Side-chain choices in a minibinder against a Vibrio S24 family peptidase

How can a small protein grip a surface where greasy side chains lie among backbone groups that need hydrogen-bond partners? This site on an S24 family peptidase from Vibrio spans strands, helices and loops, and a binder has to cover its nonpolar parts while compensating polar groups for the water they lose.

The target sequence is: MTVTVSQFDSPATEYQSLNELNLHELVVGEKAHAVFFSKAQGHNLRSRGIFHGDLLVANRAITPKHGDIVIAVVDGELLCRVFDKARSLLLSDSDTAIPCQEEVIIEATVTASLRAHRPLL

The starting minibinder, 92 residues long, is: GIRLHNIKGKGAVFIISAEDAKKIVEYLEENGIEVTKETLEKIAEELWIEEGFEGYSKEALEAFKDFVTTVAQVMALLMQAEKKLKEKKKNQ

All structures and binding outcomes here are predictions, with no affinity measurements behind them. Each trial alters the current lead, the best design so far, and is compared with it.

What does I15V do in the binder's second strand? Predicted binding stays about the same, and the starting design remains the current lead. Isoleucine lies against target F36 and L78, whereas valine, one carbon smaller, reaches only F36. The extra contact seems to be worth little.

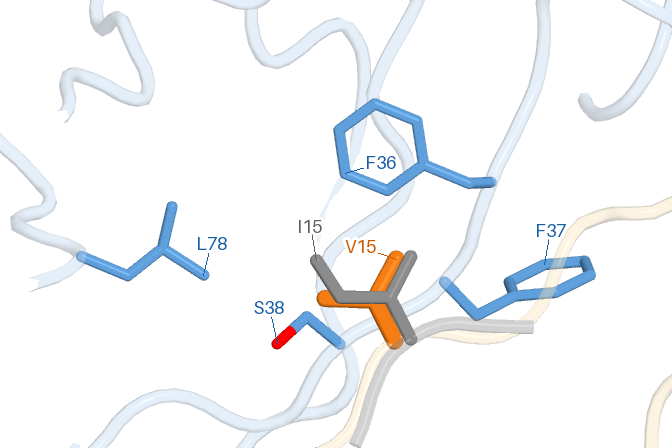
I15V is shown with the old side chain in gray, the new one in orange and target F36, F37, S38 and L78 in blue. Only one of the repeated predictions is pictured each time, with dashes for its possible hydrogen bonds; the text counts only contacts that most of the models share.

How does I7N+K22E fare? It comes out ahead in the prediction and becomes the current lead. In the binder's first strand, I7 only grazes target L78, while N7 hydrogen-bonds to that residue's backbone and rests against target E77. In the first helix, K22 has no lasting partner, but E22 hydrogen-bonds to target H24. Binder K8 also gains a bond to the backbone of target D75. Both new side chains plausibly help by satisfying polar groups, though this trial cannot divide the credit.

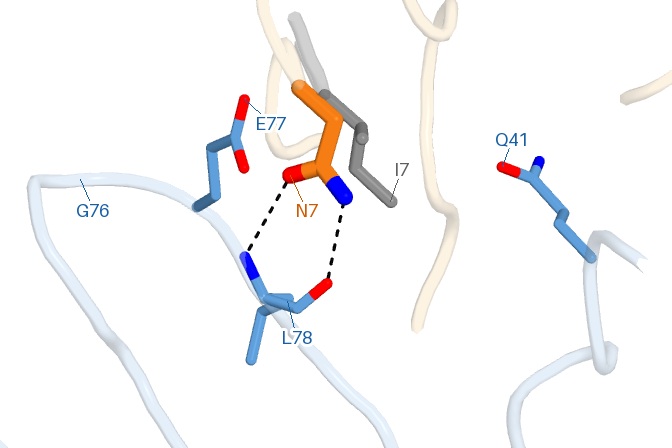
I7N is shown beside target Q41, G76, E77 and L78.

Does E82N, in the binder's third helix, make a difference? The prediction is essentially level, so E82 stays. Asparagine preserves the contact with target H24 and adds a hydrogen bond to target N22. A new bond need not be a net gain, perhaps because it replaces bonds to water.

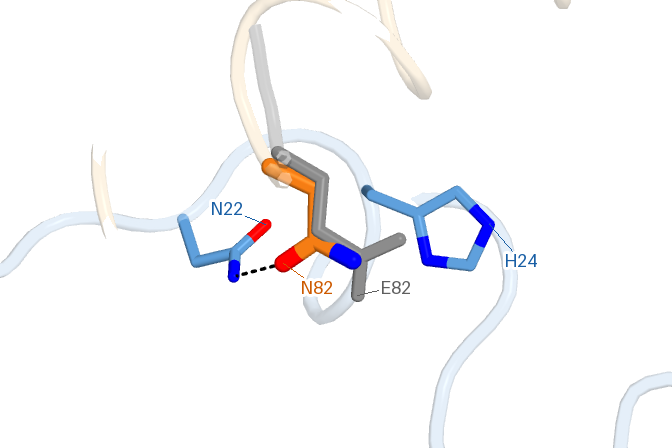
E82N appears with target N22 and H24.

What follows from H5Y+V71P? The pair falls far behind in the prediction and is dropped. In the current lead, binder H5 touches target L78, and binder V71 sits against target F37 and L55. The variant cannot be placed reliably on the target, so its contacts are unknown. Proline lacks the backbone hydrogen that a helix relies on and may distort the third helix, but this trial alone cannot assign the blame.

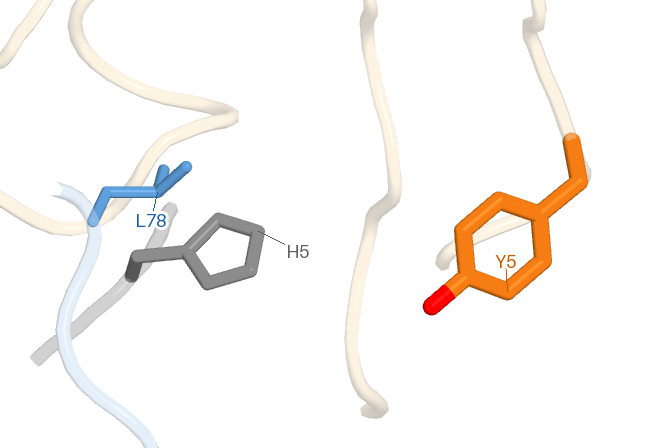
H5Y is shown near target L78, with the variant laid onto the earlier design's pose.

What is the effect of adding a hydroxyl through F67Y? It is predicted to diminish binding, and F67 is retained. From the third helix, phenylalanine contacts target F37, S38, K39 and L55. Tyrosine keeps only F37 of these, also hydrogen-bonding to its backbone. Binder E19 gains a backbone bond to target A32, but binder A12 and F14 lose theirs to target Q41 and S38. Accommodating the hydroxyl may shift the ring and disturb the neighbouring strand.

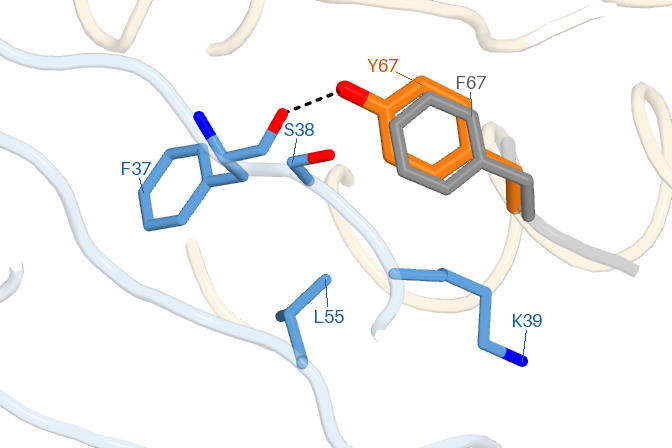
F67Y is drawn among target F37, S38, K39 and L55.

Where does A81N, farther along the third helix, leave the design? It is predicted to boost binding and joins the current lead. Alanine makes no consistent contact, whereas asparagine lies against target L23 and hydrogen-bonds to its backbone. The short amide appears to have a suitable reach for that main chain. Elsewhere, binder E19 gains a backbone bond to target A32 and binder N7 settles against target L78, while binder K8 loses its packing with target E77.

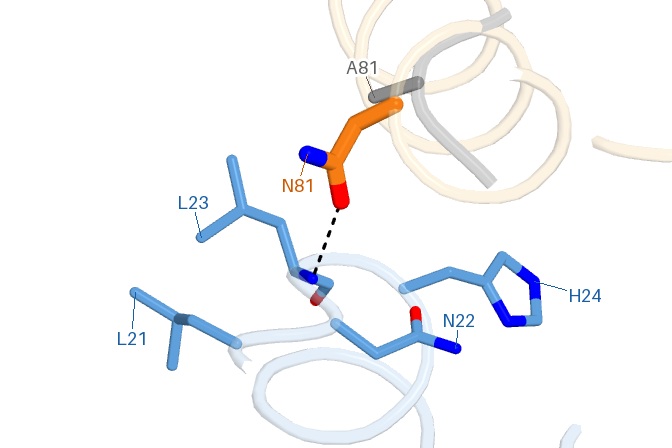
A81N is shown with target L21, N22, L23 and H24.

What happens with E22F+L85S? Predicted binding drops sharply, and neither substitution is kept. Binder F22 cannot replace the glutamate's hydrogen bond to target H24 and finds no stable contact of its own. In the third helix, L85 leans on target N22, which the smaller serine hardly reaches. Binder E19 also loses its hold on target A32. Either substitution could account for the drop, which new packing elsewhere does not offset.

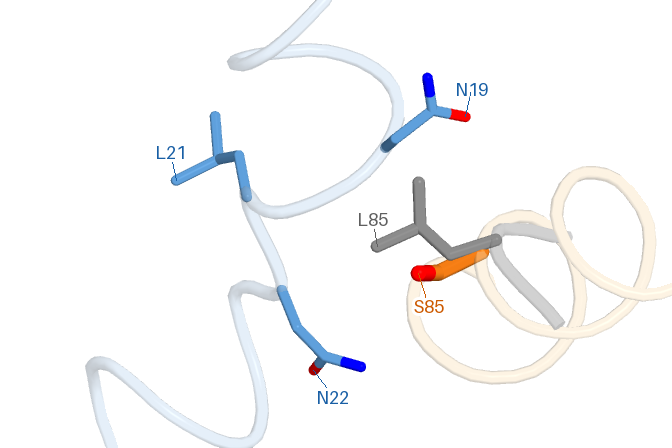
L85S appears beside target N19, L21 and N22.

How does the third helix take L78Y? The variant comes out far behind in the prediction, so the binder keeps L78. Both side chains contact target L23, H24 and V27, so the contacts alone do not explain the result. One possibility is that a rigid ring with a polar tip fits this largely aliphatic patch less well than leucine.

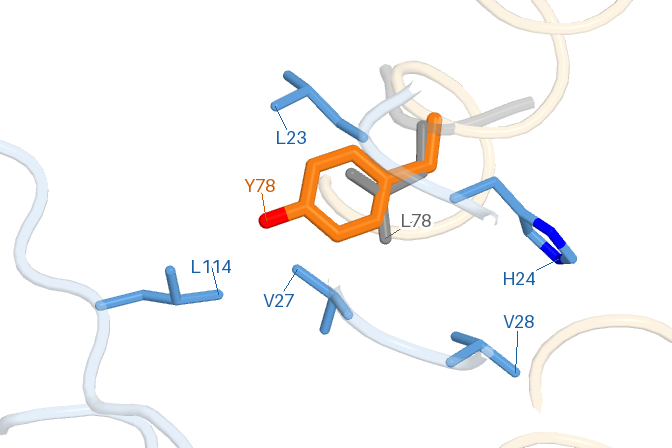
Binder L78Y is drawn with target L23, H24, V27, V28 and L114.

Does V35T, in a binder loop, change anything? The prediction hardly moves, and valine stays. The two similarly shaped side chains each just brush target L121, suggesting that the interface depends little on this position.

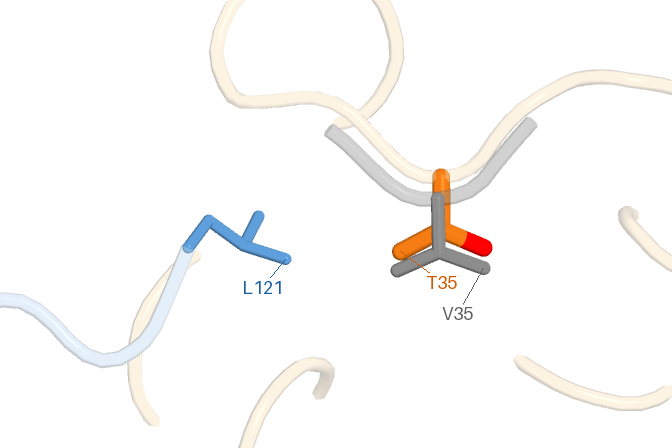
Binder V35T is shown near target L121.

What comes of N81R? It is predicted to diminish binding greatly, and N81 remains. Arginine gives up both the packing and the backbone hydrogen bond at target L23, bonding instead to the backbone of target N19. Its long side chain probably overshoots the spot that asparagine fills. With alanine also ranking below asparagine, this position seems to reward a polar group at a particular distance.

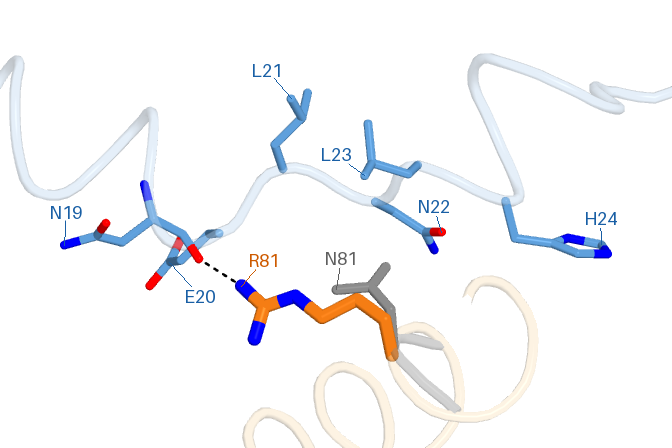
N81R appears with target N19, E20, L21, N22, L23 and H24.

How does I16M play out in the second strand? It ties with the current lead in the prediction and is not adopted. Methionine loses the side-chain contact with target F37 but preserves the hydrogen bond between the two backbones. That strand pairing may matter more here than the exact side chain.

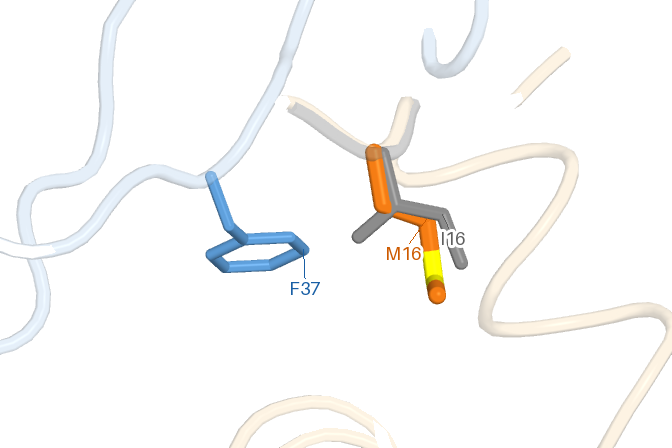
I16M is shown beside target F37.

What does H5Y do on its own? It comes out ahead in the prediction and is carried forward. Histidine hydrogen-bonds to the backbone of target G76 and touches target L78. Tyrosine gives up that bond and spreads across target V73 and L78, where its larger ring probably covers more nonpolar surface. Nearby contacts rearrange too: binder N7, K10 and V13 engage target Q41, while binder A12 and K8 lose their bonds to target Q41 and D75. This result points to V71P as the likely cause of the earlier pair's decline.

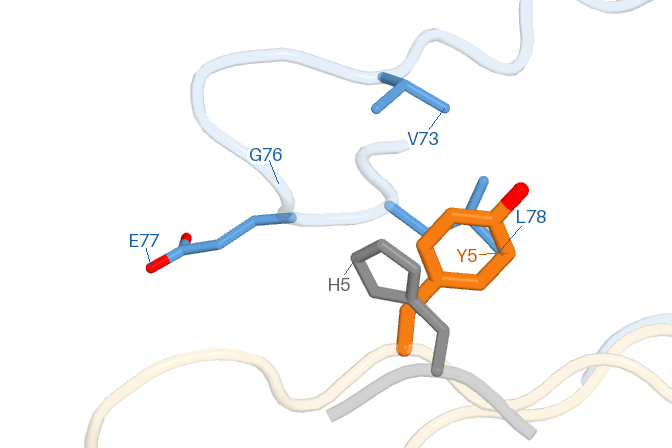
H5Y is drawn with target V73, G76, E77 and L78.

How does E82S compare with the current lead? The two are about even in predicted binding, and E82 stays. Serine trades the contact with target H24 for a hydrogen bond to target N22. Since glutamate, asparagine and serine fare alike, a negative charge appears unnecessary here.

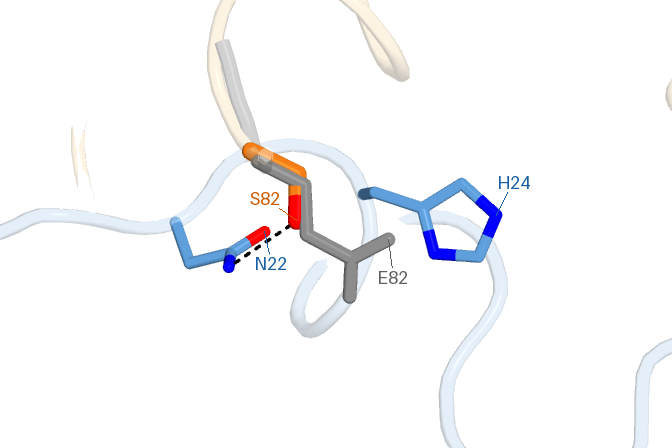
E82S is shown with target N22 and H24.

What about Q73T in the third helix? Predicted binding is effectively unchanged, so glutamine is kept. The shorter, branched threonine meets the same target loop residues, L120 and L121, which suggests that this contact does not need glutamine's amide.

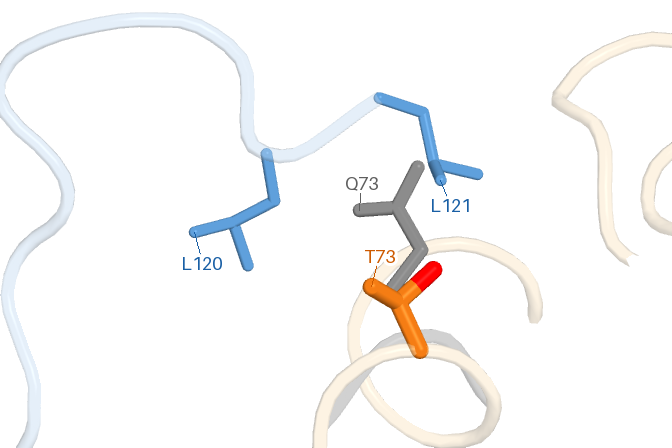
Q73T appears next to target L120 and L121.

And what does the nonpolar substitution Q73M do? It also draws level in the prediction, leaving the current lead in place. Methionine lies against target L120 and L121 just as glutamine does. These leucines end the target chain and may be too mobile or exposed to reward a greasier partner.

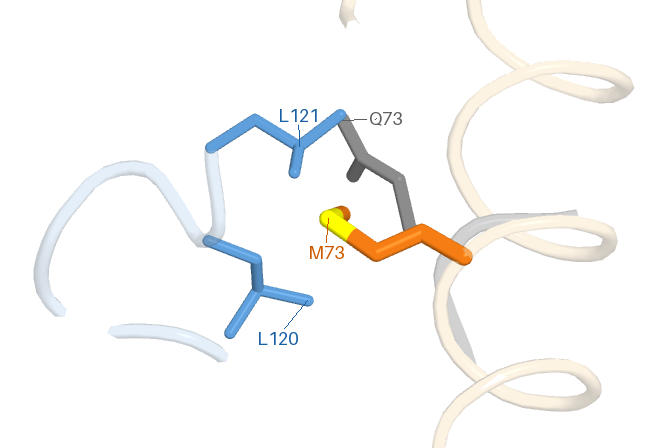
Q73M is drawn beside target L120 and L121.

How does the design respond to A21L+M75L? It lands far behind in the prediction, and both substitutions are discarded. Binder A21 and M75 approach target F37 from the first and third helices. L21 still touches the ring, but L75 leaves it and only skims target H24 and V28. Binder I16 loses its packing against target F37, and binder A18 and T70 lose hydrogen bonds to target A32 and K39, although binder R3 gains a salt bridge to target E107. Extra bulk at position 21, branching at position 75, or both may spoil the fit around the ring.

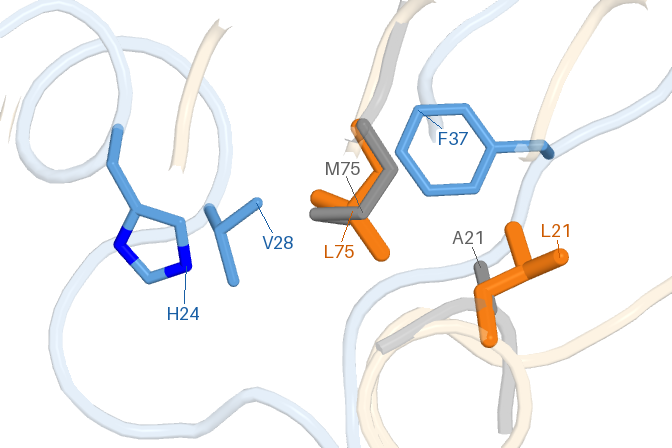
A21L+M75L is shown with target H24, V28 and F37.

What does I16M do now that the binder carries Y5? Again the prediction shows no real change, and isoleucine stays. The backbone bond to target F37 persists while the side-chain contact disappears. Binder A21 also slips away from that ring, and binder L77 meets target L120 and L121, shifts that may roughly cancel.

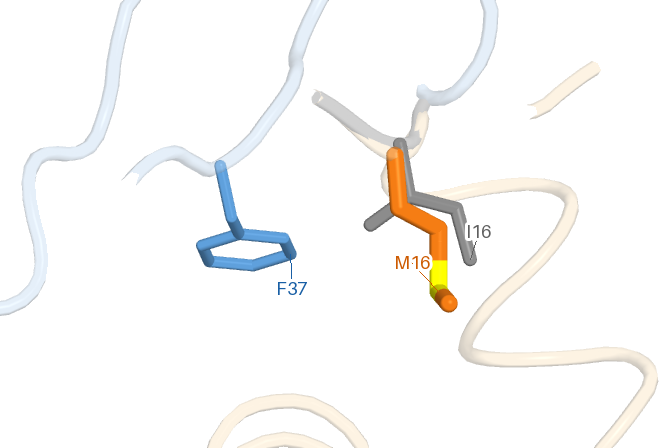
I16M appears alongside target F37.

The best design overall carries H5Y+I7N+K22E+A81N. It comes out far ahead of the start in the prediction, and its interface is modelled with confidence.

Its sequence is: GIRLYNNKGKGAVFIISAEDAEKIVEYLEENGIEVTKETLEKIAEELWIEEGFEGYSKEALEAFKDFVTTVAQVMALLMQNEKKLKEKKKNQ

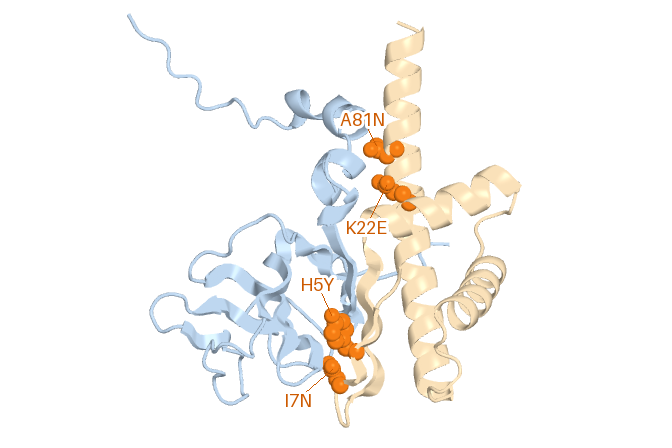
The whole final complex is shown with the target in pale blue, the binder in pale orange and the side chains that differ from the start as orange spheres.

What, then, does this target want from a binder? The predictions favor backbone pairing from binder I16, A18 and E19 to target F37, V35 and A32, together with a nonpolar cluster of binder A18, A21, F67, V71 and M75 around target F37. On the target's helical side, they favor leucine at binder position 78, a short amide at 81 for the backbone of target L23, and glutamate at 22 for target H24, with binder L85 retained. In the binder's first strand, they favor tyrosine at 5 over target V73 and L78, and asparagine at 7 for target Q41 and the backbone of target L78. The evidence for positions 7, 21, 22, 71, 75 and 85 comes only from paired substitutions.

Binder positions 15, 16, 35, 73 and 82 tolerate the alternatives tried. The predictions argue against tyrosine at 67 or 78, arginine at 81, the pairs E22F+L85S and A21L+M75L, and probably proline at 71. Overall, they favor preserving the shape of the nonpolar cluster and adding hydrogen bonds where a side chain reaches its partner without sacrificing close packing.